Biochemist: The target is a DUF2218 domain-containing protein from Rhodobacterales: MFVTTARFATPHAAKYIAQLCKHFAHKVPADWDEGQGQAALPSGPVSLRAEADALLVRITAEDAKAMIQSRFVVDSHLVTFAHREGFTGLQWQIEAAPAEVG

The starting binder is a nanobody: QVQLQESGGGLVQPGGSLRLSCAASGFTFSDYAMSWVRQAPGEGREWVSYIQWSASNTYYARSVKGRFTIARDNVKNTLYLLMDSLKSDDTAVYYCARHDLSLAGGELFVHWGQGTQVTVSS

Predicted complex (target, then binder):
């Protein structure tokens, strides 16, 4: 199992959470509120959190293919929503090791 | 080609139970995340529950959490919804749904079943 995260510096995190989750909710279960969002992508869950100056993204995936698919879904939509900021994609980090269960 | 056929709906009293089934064919069932979605008369569709292909990740709408259980049998290519403690608010057409992800543009699609009616009335 893989966990990948990104931080996007922006004052508009809450707006982007709403845009992403509202769009996703047409196709998958998704929920959001004042500072958080989540969606059950076919490739795994994504969670979003707003800070005053950043959007935080967290993806959990069973394998690397699913991780890449989920990253692409988030990046491709966020490029559209954040085009005015010159956004060209998230800088994804992988946690140092996959979560271990025994 | 893709076929999703729901069954198990019916008329039930409040507090009763039903088990919905969705028979899947025309695709490799174990490769896809699946959902149950319901639509009450005069309302939009509501995501009820979701299950990922390995059953390792599930979702439940707040209104059904603790009462409904989603399950899948990847050998029999069947999706299930076990509904307990049914209420009149659960009256709806229930749809089986397959989630797709397009490689072009990262687009999400849904393939819908035919639906099965669940009616909860005293």
């Amino acid at each position: 199992m893989f966990v990948t995260t990104a931080r996007f510096a922006t004052p508009h995190a809450a707006k982007y959470i709403a845009q992403l989750c509202k769009h996703f909710a047409h196709k998958v279960p998704a929920d959001w509120d004042e500072g958080q969002g989540q969606a059950a992508l076919p490739s795994g869950p994504v969670s979003l959190r707003a800070e005053a100056d950043a959007l935080l993204v967290r993806i959990t995936a069973e394998d690397a293919k699913a991780m890449i698919q989920s990253r692409f879904v988030v990046d491709s939509h966020l490029v559209t929503f954040a085009h005015r900021e010159g956004f060209t994609g998230l800088q994804w980090q992988i946690e140092a090791a996959p979560a271990e269960v025994g | 080609q893709v076929q999703l056929q729901e069954s198990g709906g019916g008329l039930v009293q409040p507090g009763g139970s039903l088990r919905l089934s969705c028979a899947a064919s025309g695709f490799t069932f174990s490769d896809y995340a699946m959902s149950w979605v319901r639509q009450a008369p005069g309302e939009g569709r509501e995501w009820v529950s979701y299950i990922q292909w390995s059953a390792s990740n599930t979702y439940y709408a707040r209104s059904v959490k603790g009462r409904f259980t989603i399950a899948r049998d990847n050998v029999k290519n069947t999706l299930y919804l076990l509904m307990d403690s049914l209420k009149s608010d659960d009256t709806a057409v229930y749809y089986c749904a397959r989630h797709d992800l397009s490689l072009a543009g990262g687009e999400l699609f849904v393939h819908w079943g035919q639906g099965t009616q669940v009616t909860v009335s005293s």

Structural biologist: All structures and binding outcomes here are computational estimates, not measurements.

Biochemist: Do Tyr59 to Leu and Leu103 to Gly make this nanobody a better binder?

Structural biologist: No, a far worse one is predicted. Tyr59 rests against the target's Pro29 and hydrogen-bonds to its Asp31. Leucine, lacking the hydroxyl, meets only target Ala40. Binder Asn57 also loses target Pro45, while position 103 gives up a faint contact.

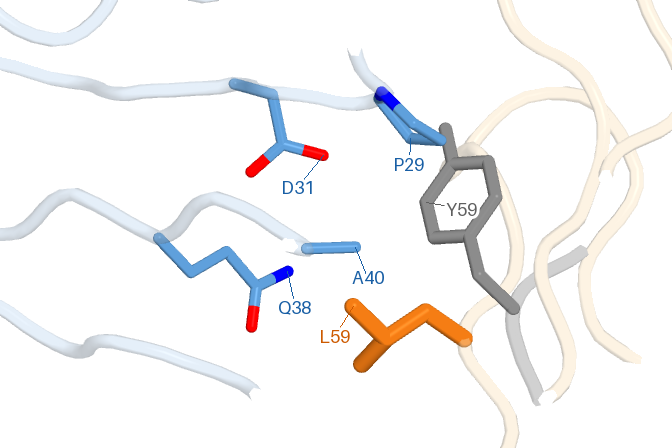
Binder Tyr59 (gray) to Leu (orange), with target Pro29, Asp31 and Ala40 in blue. Here and below, any dashes link polar atoms that lie close in one sampled model; the text counts only contacts that most of the models share.

Biochemist: Do Ser35 to Trp and Trp53 to Asn cost us any binding?

Structural biologist: Yes, the predicted loss is large, with no reliable placement. Trp53 originally covers target Pro42, Ser43, Glu62 and Ala66, while Ser35 grazes target Pro29. Either removing the ring at 53 or crowding position 35 could be responsible.

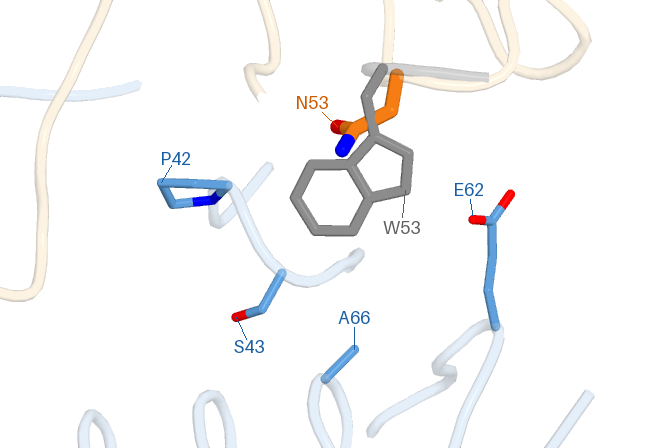
Trp53 to Asn, overlaid on the earlier pose beside target Pro42, Ser43, Glu62 and Ala66.

Biochemist: Do Asn57 to Phe and Leu108 to Trp leave affinity intact?

Structural biologist: No, predicted affinity drops. Phe57 adds target Ala40, and Trp108 trades target Phe24 for Val28 and Val73. But binder Ala33 and Trp53 both lose target Pro42, suggesting that the added bulk shifts the fit.

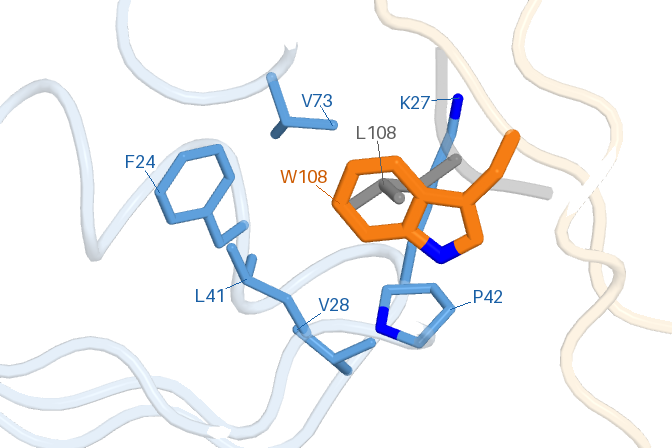
Leu108 to Trp, among target Phe24, Lys27, Val28, Pro42 and Val73.

Biochemist: Is the variant with Tyr50 to Thr and Asn57 to Val an improvement?

Structural biologist: No, a large predicted regression, without a dependable complex. Tyr50 lies against target Pro29 and Ala40 and hydrogen-bonds to the target's Leu41 backbone. Threonine is probably too short for that, though Asn57's contact with target Pro45 may matter too.

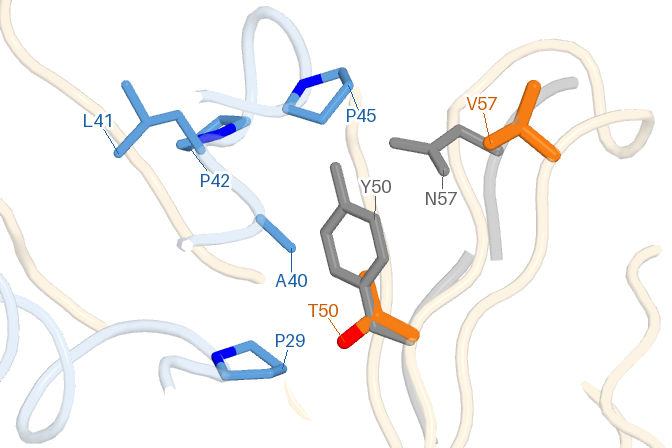
Tyr50 to Thr and Asn57 to Val, overlaid on the earlier pose near target Pro29, Leu41 and Pro45.

Biochemist: Do Gln52 to Leu and Ala55 to Gly make a better binder?

Structural biologist: No, a much worse one in the model, and its position is uncertain. Gln52 only skims the target's Pro42 to Gly44 loop and Ala55 makes no consistent contact, so contacts don't explain this.

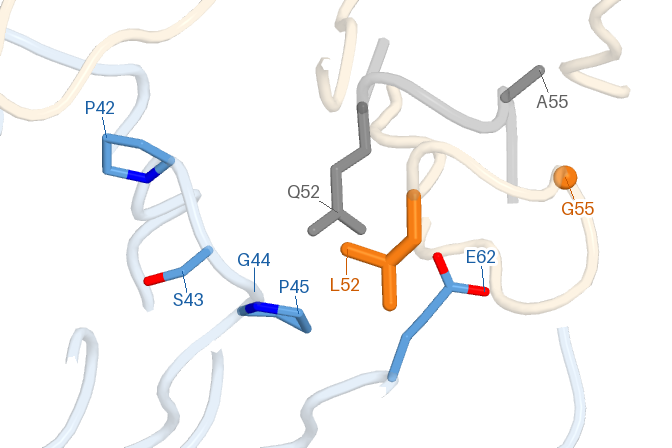
Gln52 to Leu and Ala55 to Gly, near target Pro42, Ser43 and Gly44.

Biochemist: Do Trp53 to Ala and Gly106 to Ile cost us anything?

Structural biologist: Yes, predicted binding weakens. Ala53 gives up all of tryptophan's packing and its hydrogen bond to target Glu62. Ile106 settles against target Phe72, apparently without compensating.

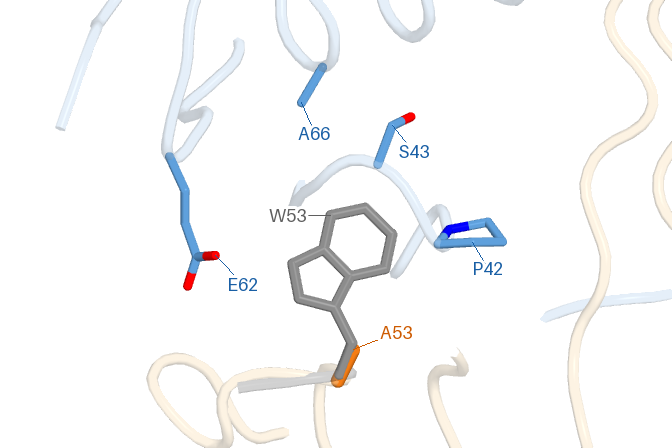
Trp53 to Ala, beside target Pro42, Ser43, Glu62 and Ala66.

Biochemist: Do Trp53 to His and Asn57 to Tyr leave affinity unchanged?

Structural biologist: No, predicted affinity actually increases, and this variant replaces the starting design as the incumbent. His53 merely brushes target Glu62, while Tyr57 keeps the contact with target Pro45. Aromatic rings stack well on proline, which may help, but neither substitution is tested alone.

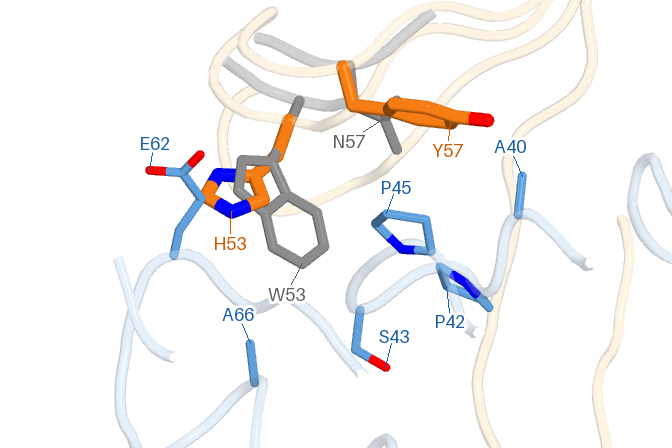
Trp53 to His and Asn57 to Tyr, with target Pro42, Pro45 and Glu62.

Biochemist: Do Tyr50 to Leu, Ser54 to Tyr and Gly106 to Phe improve on that incumbent?

Structural biologist: No, modelled binding regresses sharply. Leu50 keeps target Ala40 but loses Pro29 and the bond to Leu41. Binder Gly105 and Leu108 also let go of target Ser76 and Val28, respectively. New packing by Tyr54 on target Glu62 and Phe106 on target Phe72 seems insufficient.

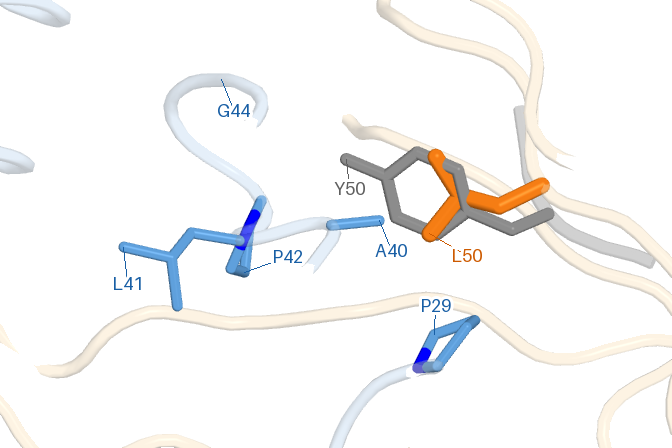
Tyr50 to Leu, beside target Pro29, Ala40 and Leu41.

Biochemist: Do His99 to Glu and Gly106 to Glu give us a better binder?

Structural biologist: No, the prediction is far worse, with no convincing arrangement. His99 hydrogen-bonds to the target's Lys27 backbone and touches its Val28 and Pro42; Gly106 lies near target Phe72 and Val73. Burying a negative charge at either largely nonpolar site is probably costly.

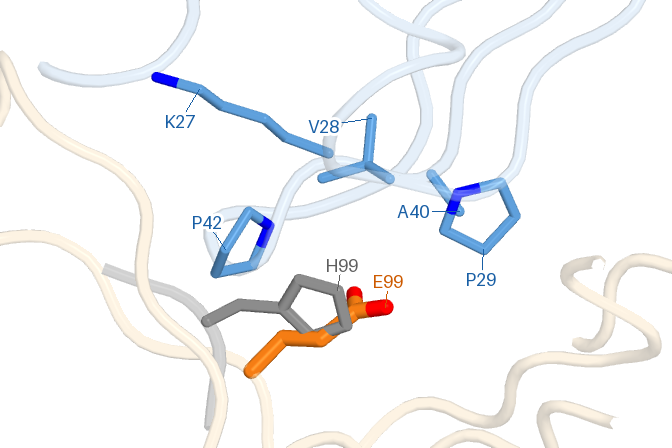
His99 to Glu, near target Lys27, Val28 and Pro42.

Biochemist: Do Leu101 to Ile and Glu107 to His cost any binding?

Structural biologist: No, the model shows a gain, and both are carried forward. Ile101 keeps target Val73 and exchanges Gln69 for Pro42, plausibly a better hydrophobic match. Position 107 loses marginal contacts with target His23 and His77, though removing its negative charge could contribute.

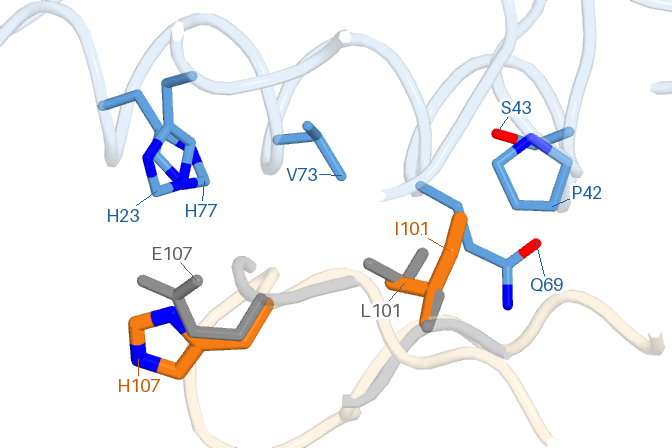
Leu101 to Ile and Glu107 to His, with target His23, Pro42, Gln69, Val73 and His77.

Biochemist: Does affinity survive Ser54 to Arg, Tyr57 to Ser and Leu108 to Arg?

Structural biologist: No, computed affinity falls steeply, and the docking is unreliable. Leu108 nestles among target Phe24, Lys27, Val28, Pro42 and Val73, an unlikely home for arginine. Ser54's hydrogen bond to target Glu62 and Tyr57's contact with target Pro45 are also at stake.

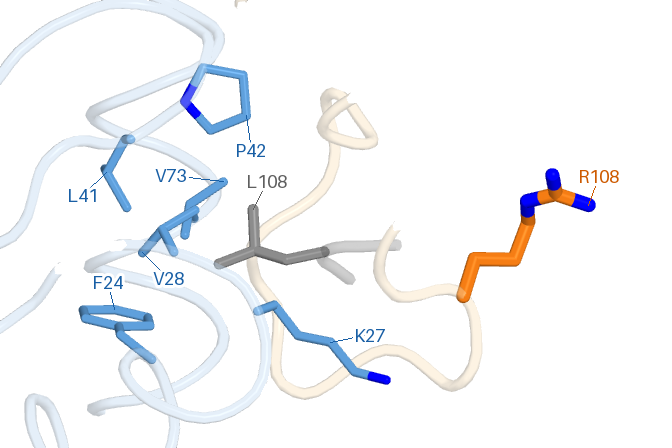
Leu108 to Arg, overlaid on the earlier pose among target Phe24, Lys27, Val28, Pro42 and Val73.

Biochemist: Does His53 to Tyr with Tyr57 to Ile represent an improvement?

Structural biologist: No, a major predicted regression. Tyr53 gains a hydrogen bond to the target's Pro42 backbone, and Ile57 still meets target Pro45, so the contacts offer no clear explanation. Losing the flat ring at 57 is one possibility.

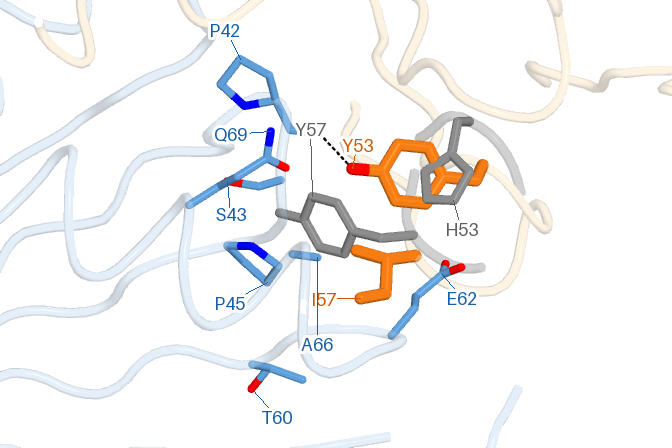
His53 to Tyr and Tyr57 to Ile, beside target Pro42, Pro45 and Glu62.

Biochemist: Do Gln52 to Leu, Ala55 to Gly and Gly105 to Thr make a better binder?

Structural biologist: Yes, they are predicted to, and all three join the incumbent. Leu52 leans on target Glu62, Thr105's backbone hydrogen-bonds to target Ser76, and Gly55 makes no lasting contact. The first two substitutions fared badly earlier, so Thr105, the intervening substitutions or both presumably make the difference.

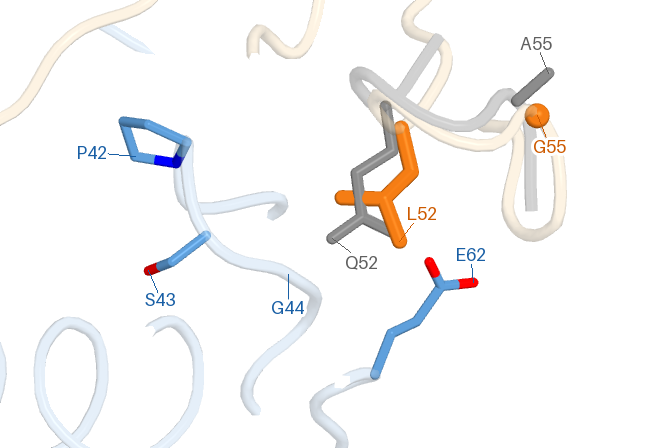
Gln52 to Leu and Ala55 to Gly, with target Pro42, Ser43, Gly44 and Glu62.

Biochemist: Is there a cost to Ser56 to Tyr, Ile101 to Phe and Val110 to Asp?

Structural biologist: Yes, a heavy loss of predicted binding, with no trustworthy structure. In the incumbent, Ser56 hydrogen-bonds to target Glu62, Ile101 fits against target Pro42 and Val73, and Val110 against target Lys27. The rings may be too bulky, and aspartate may sacrifice packing along the lysine.

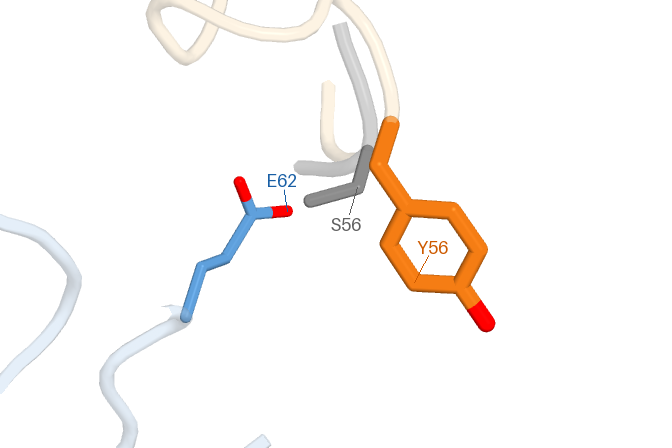
Ser56 to Tyr, overlaid on the earlier pose beside target Glu62.

Biochemist: Do Ser30 to Gly and Asp100 to Ser leave affinity intact?

Structural biologist: Yes, predicted affinity is about the same, and the incumbent stays. Both positions look peripheral: before and after, 30 has no stable contact and 100 just grazes target Pro42.

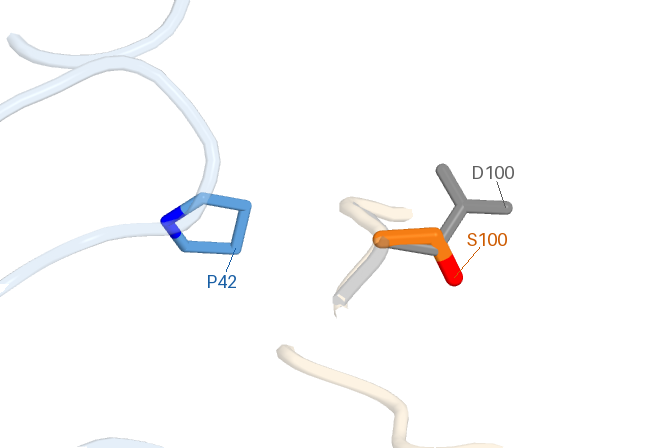
Asp100 to Ser, near target Pro42.

Biochemist: Is the variant with Tyr57 to Phe, Tyr59 to Ile and Leu108 to Tyr an improvement?

Structural biologist: No, a severe predicted regression, leaving the binding mode unresolved. Phe57 could still cover target Pro45, so I suspect the loss of Tyr59's ring from target Pro29, or crowding in Leu108's hydrophobic niche.

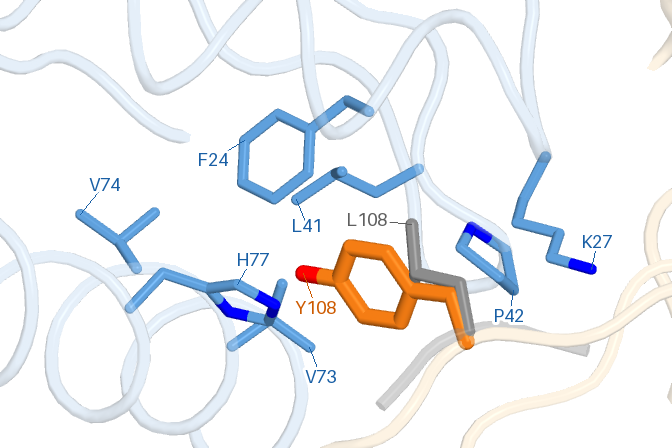
Leu108 to Tyr, overlaid on the earlier pose among target Phe24, Lys27, Pro42 and Val73.

Biochemist: Do Ala33 to Met, Tyr50 to Val and Leu108 to Asp make a better binder?

Structural biologist: No, a far worse one is expected, and it cannot be placed reliably. Methionine may overfill Ala33's space against target Pro42, valine cannot reproduce Tyr50's hydrogen bond to target Leu41, and aspartate would put charge where Leu108 makes nonpolar contacts.

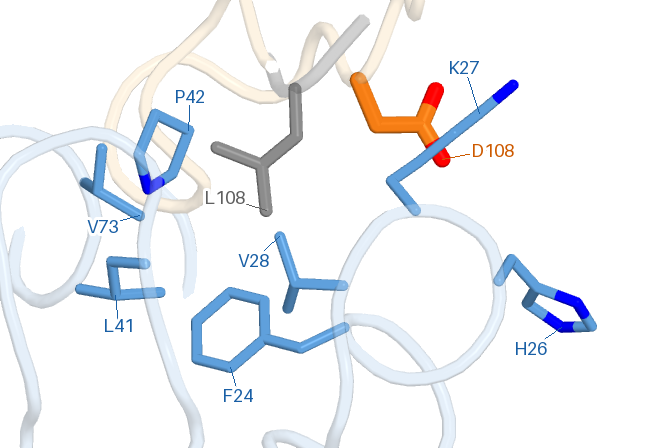
Leu108 to Asp, overlaid on the earlier pose among target Phe24, Val28, Pro42 and Val73.

Biochemist: Which design comes out best overall?

Structural biologist: The one combining Gln52 to Leu, Trp53 to His, Ala55 to Gly, Asn57 to Tyr, Leu101 to Ile, Gly105 to Thr and Glu107 to His, predicted to bind far better than the start: QVQLQESGGGLVQPGGSLRLSCAASGFTFSDYAMSWVRQAPGEGREWVSYILHSGSYTYYARSVKGRFTIARDNVKNTLYLLMDSLKSDDTAVYYCARHDISLATGHLFVHWGQGTQVTVSS

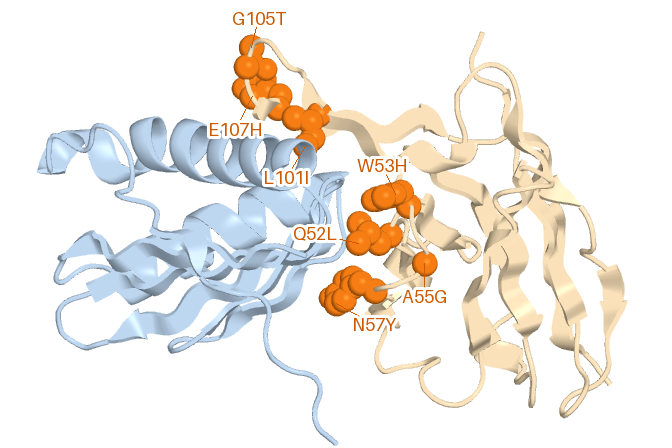
The final complex, with the target pale blue, the binder pale orange and substituted side chains as orange spheres.

Biochemist: What does this target want from a binder?

Structural biologist: The predictions favor aromatic rings at the target's Pro29 and Pro45: binder Trp47, Tyr50 and Tyr59 on the former, Tyr57 on the latter. Trp47, which is never varied, joins Tyr50 and His99 in hydrogen-bonding to the target backbone.

They also favor aliphatic side chains around target Pro42, namely binder Ala33, Ile101 and Leu108, with Val110 against target Lys27. Target Glu62 takes hydrogen bonds from binder His53, Ser54 and Ser56, with Leu52 alongside, while Thr105's backbone reaches Ser76 on a target helix.

Variants that shorten binder Tyr50 or Tyr59, put an acid at 99, or bring charge or large rings to 108 all fare worse in the predictions. Those substitutions are best avoided, though each comes with others, so its individual blame remains an inference.